Minibinder design against a minor capsid protein

The starting design is a helical, 87-residue minibinder that has no reliably predicted way of sitting on its target, a minor capsid protein (possibly just one domain of it).

Target sequence: MAGQLDTVLKNVAKQVVSQLGNALDSSIIYTRKGISSYDTDSGEYITIDTTYEIKVPIEFVQSSEESGFQENIARLYITPDLIGDSQPLLQDEITLTFSGSTRGAKITDIRTLKGAQEYLFRIDVIF

Starting design: GLSPEERRELLEEAERGIKKDGSYRAKLFFLEVLMEFFEIFRGSGNPDVVRFLEALARIVEEALREAPPPSPEDEREFEEIRRRLRA

The predicted pose of the binder on its target:
Amino acid sequence: MAGQLDTVLKNVAKQVVSQLGNALDSSIIYTRKGISSYDTDSGEYITIDTTYEIKVPIEFVQSSEESGFQENIARLYITPDLIGDSQPLLQDEITLTFSGSTRGAKITDIRTLKGAQEYLFRIDVIF
Amino acid sequence: GLSPEERRELLEEAERGIKKDGSYRAKLFFLEVLMEFFEIFRGSGNPDVVRFLEALARIVEEALREAPPPSPEDEREFEEIRRRLRA
């Protein structure tokens, strides 16, 4: 019943993420590792991963250390619909695509912005 | 990016939603989300996105100012967000 403004917030988050991802022409490959399952035909355990290739803004977090950059840190902003209406997990894998390069990245932090619904995930990665 | 027409439509939709949905808590989360995007914007230098989010924030902030906060915790949260928006 009290969900109309909540729906607008979700739509605004989706539009802002999409607008920034398109404007920056930045994207990631988000991979959810599958759970091992027994395949009765082969008699083996198999794993099927789910991948999402999505355009999202990537914020490169600069260290202000005078000795130079010790770690490459990036901050990503992802709406739930971009990863199948699921929540990110620390074991999920991310590949960053920027400036014609691709780099594997590891999730180090996940923050969820929510009200009645989840609106936005802020994901920090090292690469 | 968003066309001017799409931005205008979202602003009108937000205003209608505020009039129909009086939830103080939802409006606070809207501003919190906008604060995160302001942090991104300042680094990008995209004036059209900045102006769009400023217009959205203004609409919600005015609505919050017109209603008494439901609790002291909500009041402190609103004042903190306002302080961050001005920085």
């Amino acid at each position: 019943m009290a969900g109309q403004l909540d729906t607008v917030l979700k739509n605004v988050a989706k539009q802002v993420v999409s607008q920034l991802g398109n404007a920056l022409d930045s994207s990631i490959i988000y991979t959810r590792k599958g759970i091992s399952s027994y395949d009765t035909d082969s008699g083996e355990y198999i794993t099927i991963d789910t991948t999402y290739e999505i355009k999202v803004p990537i914020e490169f977090v600069q260290s202000s250390e005078e000795s130079g950059f010790q770690e490459n840190i990036a901050r990503l902003y992802i709406t739930p619909d971009l990863i199948g209406d699921s929540q990110p997990l620390l074991q999920d894998e991310i590949t960053l695509t920027f400036s014609g390069s691709t780099r594997g990245a590891k999730i180090t932090d996940i923050r969820t912005l929510k009200g009645a619904q989840e609106y936005l995930f802020r994901i920090d990665v090292i690469f | 990016g968003l066309s001017p027409e799409e931005r205008r439509e979202l602003l009108e939709e937000a205003e209608r939603g505020i009039k129909k949905d009086g939830s103080y808590r939802a409006k606070l989360f809207f501003l919190e989300v906008l604060m995160e995007f302001f942090e991104i914007f300042r680094g990008s230098g995209n004036p059209d996105v900045v102006r769009f989010l400023e217009a959205l924030a203004r609409i919600v902030e005015e609505a919050l100012r017109e209603a008494p906060p439901p609790s002291p915790e909500d009041e402190r949260e609103f004042e903190e967000i306002r302080r961050r928006l001005r920085a």

All structures and effects on binding here are computed from a predicted interface, not measured. Every mutation is in the binder, and each mutant is made from and compared with the running best, initially the starting design.

1. F37M+E39R on the target: probable wash. Both positions are in helix 2 and had no defined partners before. In the mutant, M37 lies against target V16, L20, Y77 and L120, and R39 forms a salt bridge with target E59. The pairings are chemically sensible, but they bring no predicted gain, and neither mutation is kept.

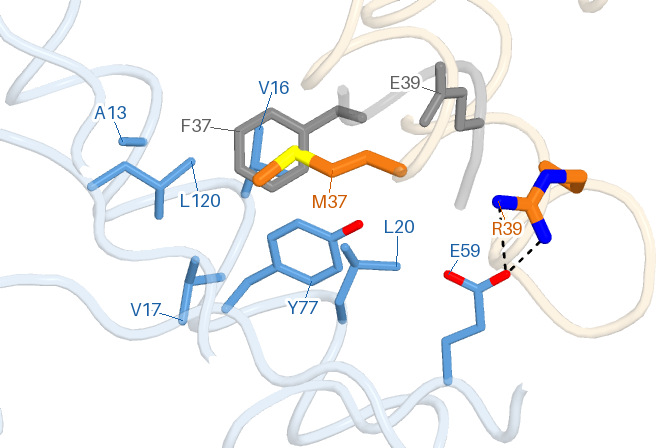
F37M+E39R near target V16, L20, E59, Y77 and L120, with old side chains gray, new ones orange and target residues blue. In every panel, a dashed line is a polar contact in that particular model; only those that persist from model to model count as bonds in the text.

2. In terms of binding the target, K20F+F52L presumably makes the binder inferior to the running best. The pair replaces a charge in helix 1 with an aromatic ring and shrinks a hydrophobic side chain in helix 3. Neither design docks reliably, so contacts cannot explain the decline.

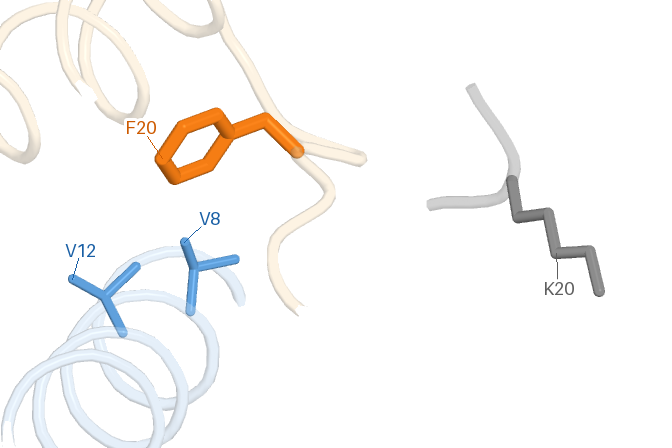
K20F with target V8 and V12, the old binder superimposed on the new pose.

3. What E13D+E36R is predicted to do, basically, is leave binding as it was. An acid in helix 1 gets shorter and a charge in helix 2 is reversed. The binder's placement stays uncertain, and the mutant is set aside.

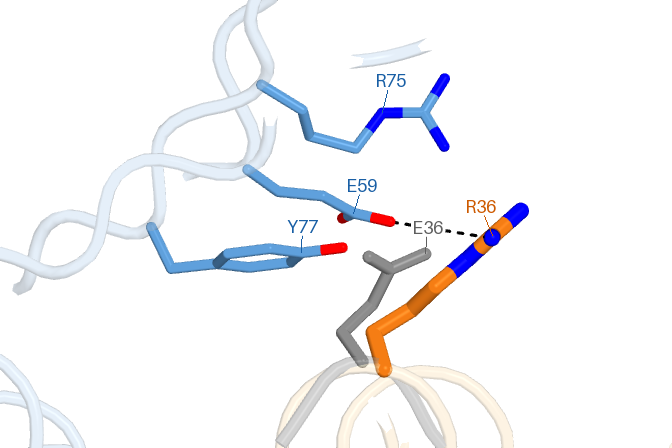
E36R with target E59, R75 and Y77, the old binder superimposed on the new pose.

4. If L2H+V49F is made, binding to the target is likely to be comparable. A leucine in the N-terminal loop becomes more polar, while a valine in helix 3 becomes a bulky aromatic. No dependable interface emerges, and the starting design stays.

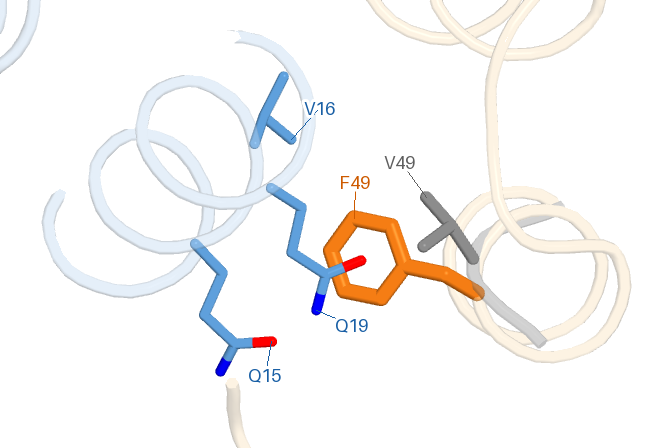
V49F with target Q15, V16 and Q19, the old binder superimposed on the new pose.

5. Basically, F30L+F37A pushes predicted binding downward. Helix 2 gives up two aromatic rings for smaller side chains. The lost hydrophobic surface may matter, but without a trustworthy pose that is only an inference.

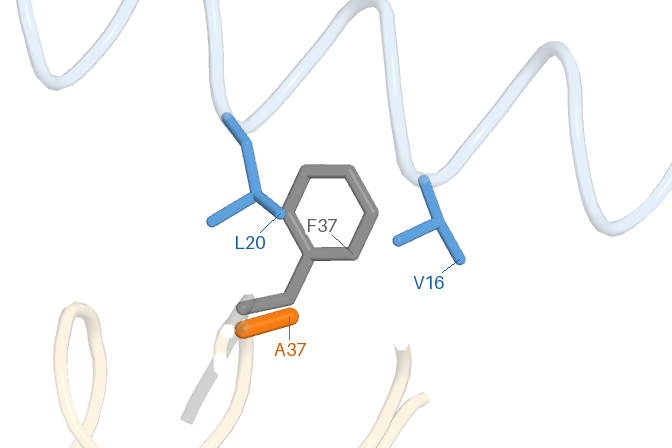
F37A with target V16 and L20, the old binder superimposed on the new pose.

6. F29I+E32I on the target: probable impairment. Isoleucine replaces both an aromatic and an acid in helix 2. Its branched side chain suits a helix less well than glutamate does, but the docking remains unresolved and the cause is unclear.

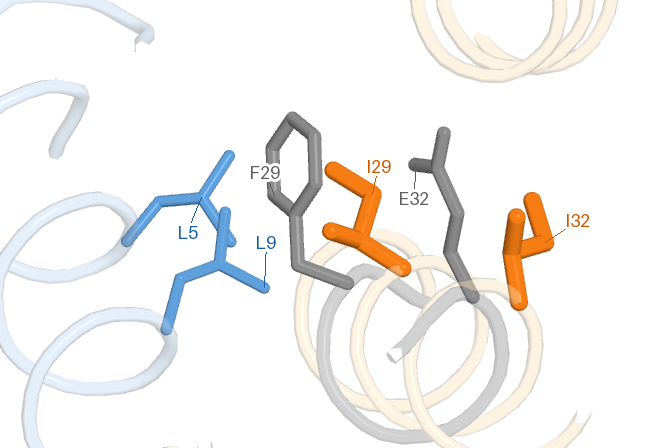
F29I+E32I with target L5 and L9, the old binder superimposed on the new pose.

7. For binding the target, R7V+A26H presumably leaves the binder on par with the running best. Helix 1 loses a long, charged side chain and helix 2 gains a polar ring. Neither finds a reliable partner, and neither is carried forward.

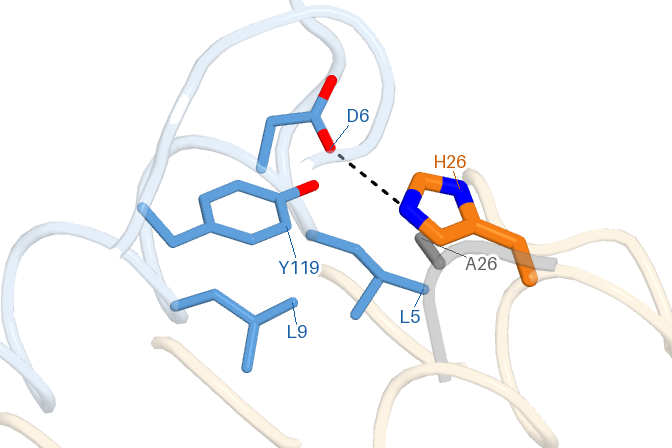
A26H with target L5, D6, L9 and Y119.

8. The expected effect of G17W+K27M is to reduce binding. The smallest residue becomes the largest in helix 1, and a lysine in helix 2 gives way to an uncharged chain. Tryptophan may be too bulky here, though there is no settled pose to confirm it. The starting design remains the running best.

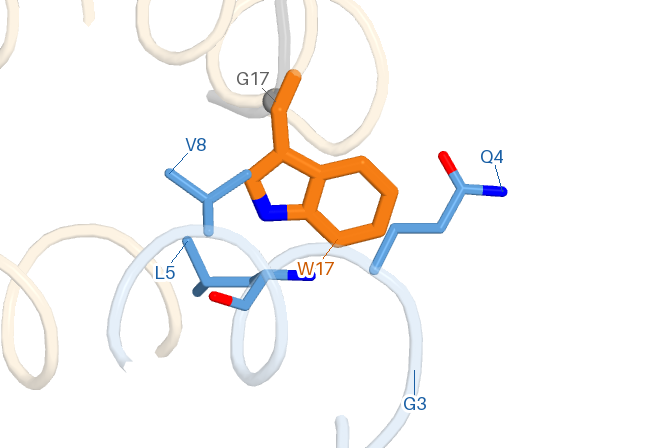
G17W with target G3, Q4, L5 and V8.

9. If G17A+A26D is made, binding to the target is likely to be far better. The binder now takes up a defined position. A17, in helix 1, rests against Q4 and L5 at the start of the target's N-terminal helix. D26, in helix 2, touches target M1 and hydrogen-bonds to the backbone of target A2. Alanine favors a helix more than glycine does and offers a small nonpolar surface, while aspartate is a good acceptor for an exposed backbone amide. Either could explain the gain, and both pass into the new running best.

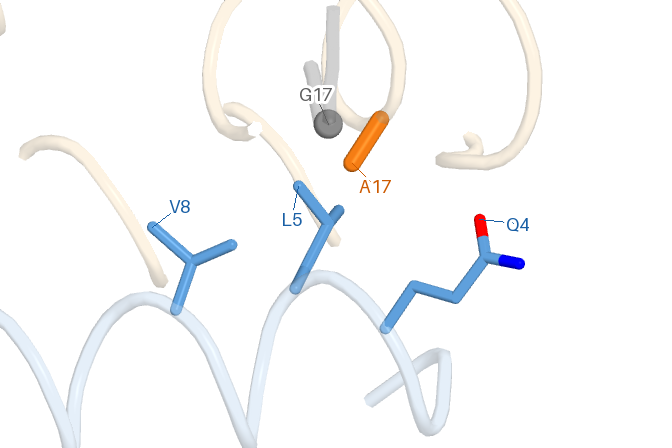
G17A with target Q4, L5 and V8.

10. E32R+I40E pushes predicted binding sharply downward. Both sit in helix 2, where position 32 has no stable target contact before or after. I40 lay against Y77 on a target strand, and E40 hydrogen-bonds to it instead. Binder V33 and E36 also lose target L113, and binder S44 loses target L20. A charge at the edge of this hydrophobic patch plausibly unsettles the helix's fit, and the mutant is dropped.

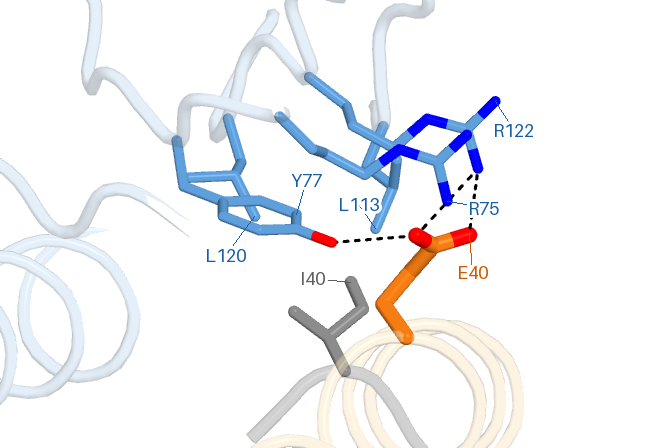
I40E with target R75, Y77, L113, L120 and R122.

11. D21E+E32R on the target: probable improvement. In the loop after helix 1, D21 only grazed target A2 and Q4, whereas the longer E21 settles against Q4. R32 again has no lasting contact. The extra reach is the visible explanation, although an indirect effect of R32 cannot be excluded. Binder D26 loses its hydrogen bond to target A2, so that bond appears dispensable. Both mutations join the running best, and the tolerance of R32 points to I40E as the likelier problem in mutant 10.

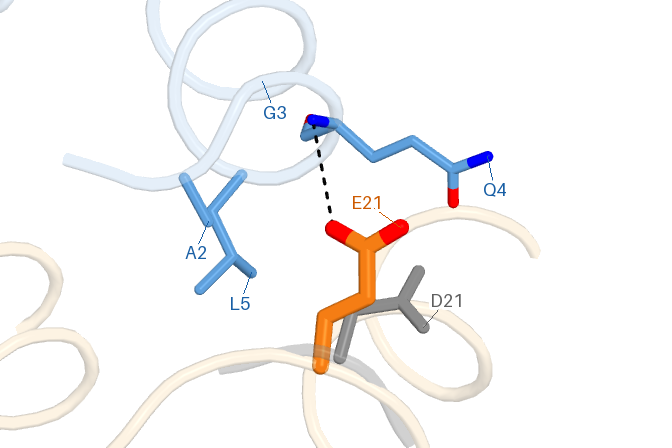
D21E with target A2, G3, Q4 and L5.

12. In terms of binding, I18L+I40E presumably leaves the binder inferior to the running best. In helix 1, L18 makes fuller contact with target L5 than I18 did. E40 stays against target Y77, hydrogen-bonds to it and forms salt bridges with target R111 and R122. Binder E36 also pairs with target R111 and binder F30 reaches target M1, but binder F29 loses target Y119. The new polar contacts may not repay the cost of stripping water from the charges, and neither mutation is kept.

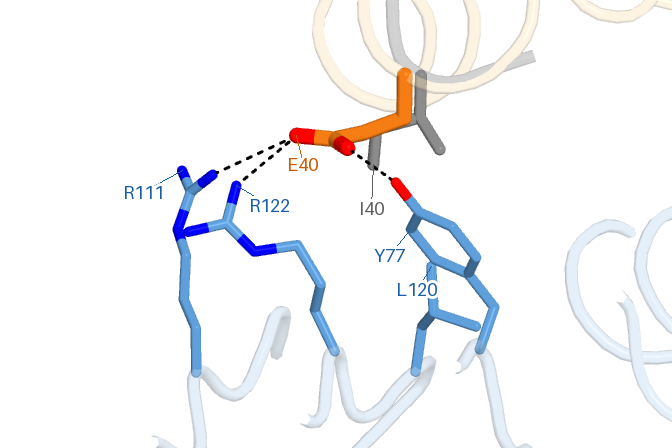
I40E with target Y77, R111, L120 and R122.

13. What E6L+F29E does, by prediction, is greatly reduce binding. In helix 1, L6 meets target Q15, where E6 had no regular partner, and binder L10 shifts from target V12 to Q15. In helix 2, the ring of F29 lay against target M1, G115 and Y119, but E29 only brushes M1. Exchanging that broad nonpolar contact for a charge is the likelier cause, though the shift at helix 1 may contribute. The mutant is discarded.

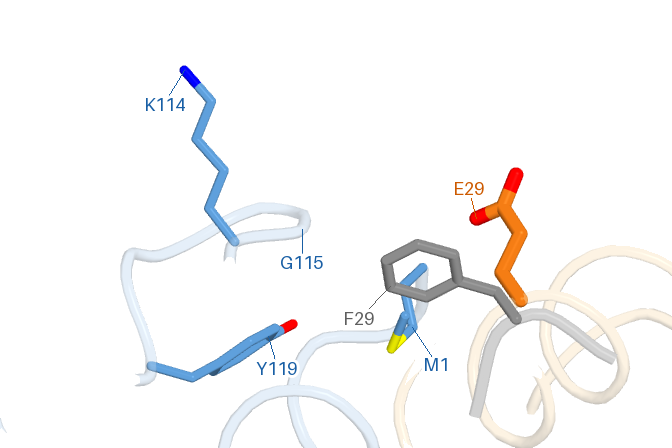
F29E with target M1, K114, G115 and Y119.

14. With I40E+E62G, binding to the target is likely to be much poorer. E40 again contacts and hydrogen-bonds to target Y77 and forms salt bridges with target R111 and R122. Meanwhile binder A17, V33 and S44 lose target L5, L113 and L20, respectively. Position 62 has no steady partner either way, but glycine could weaken helix 3. I40E is never tested alone, yet it has now accompanied a predicted loss with three different companions. The running best stands.

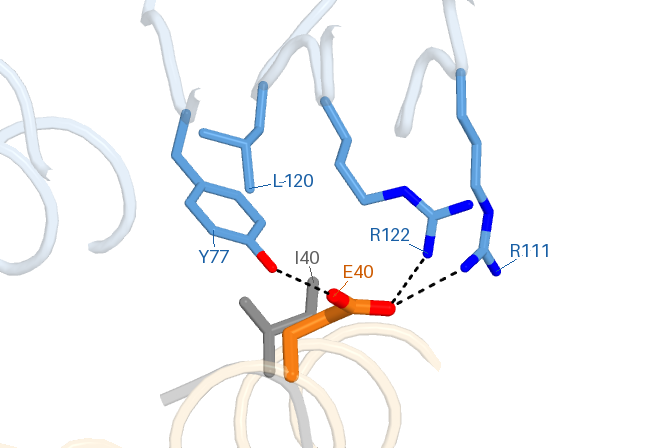
I40E with target Y77, R111, L120 and R122.

15. Basically, L2I+F52L moves predicted binding nowhere. In the N-terminal loop, I2 keeps the contact L2 had with target Q15, adds target Q19 and hydrogen-bonds to it through the binder backbone. In helix 3, F52 covered target V12, Q15 and V16, while the smaller L52 hardly reaches V16. The gain and loss may cancel, and the pair is not kept.

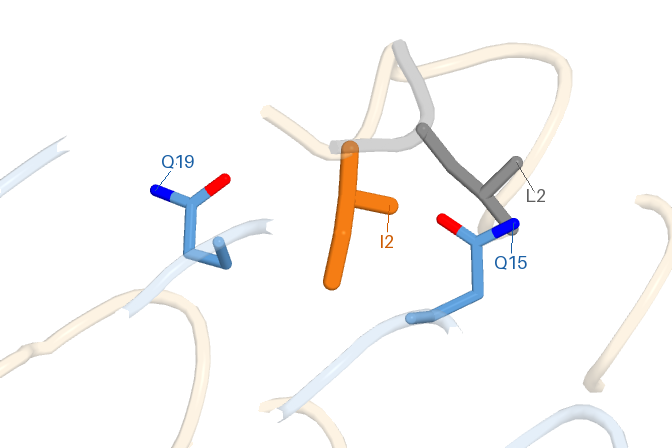
L2I with target Q15 and Q19.

16. A17G+F29V on the target: probable severe impairment. Without the alanine methyl that rested on target L5, G17 only skims Q4 and L5. V29 holds none of the contacts F29 made with target M1, G115 and Y119, and binder D26 loses M1 too. Both mutations thin the packing around the target's N-terminus, so the blame cannot be divided. Neither is retained.

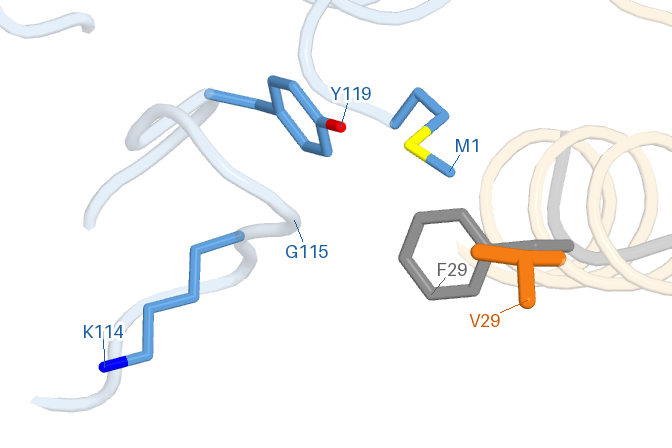
F29V with target M1, K114, G115 and Y119.

The overall best is mutant 11, carrying G17A+D21E+A26D+E32R. It has a confidently modelled interface and is predicted to bind far better than the starting design.

Final design: GLSPEERRELLEEAERAIKKEGSYRDKLFFLRVLMEFFEIFRGSGNPDVVRFLEALARIVEEALREAPPPSPEDEREFEEIRRRLRA

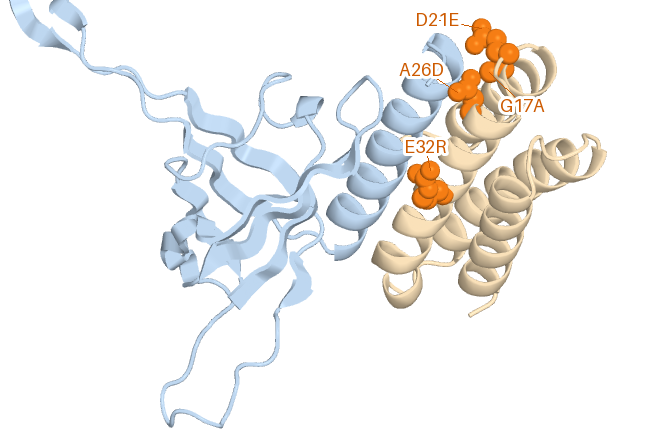
The final complex, with the target pale blue, the binder pale orange and side chains that differ from the start as orange spheres.

The predictions favor a binder that covers the hydrophobic face of the target's N-terminal helix and the neighboring strands. Binder F30 lies on target L5, V8 and L9, binder F37 on target V12, A13, L113 and L120, and binder F41 on target V16, L20, Y77 and L120. Binder L10, V33, V49, F52 and L56 extend this nonpolar surface. At the rim, binder G1 and R7 hydrogen-bond to target S18 and Q19, respectively. Many of these roles rest on the modelled structure alone.

Near the target's N-terminus, the predictions favor a small alanine at binder position 17 against target L5, glutamate at 21 reaching target Q4, aspartate at 26 beside target M1, and an aromatic ring at 29 spanning target M1, G115 and Y119. Binder position 40 appears best left hydrophobic against target Y77. Because the mutations came in pairs, each preference is an inference. The changes to avoid, on these predictions, are glycine or tryptophan at 17, a smaller or charged residue at 29, shrinking F30 and F37 together, and glutamate at 40, even when it forms salt bridges.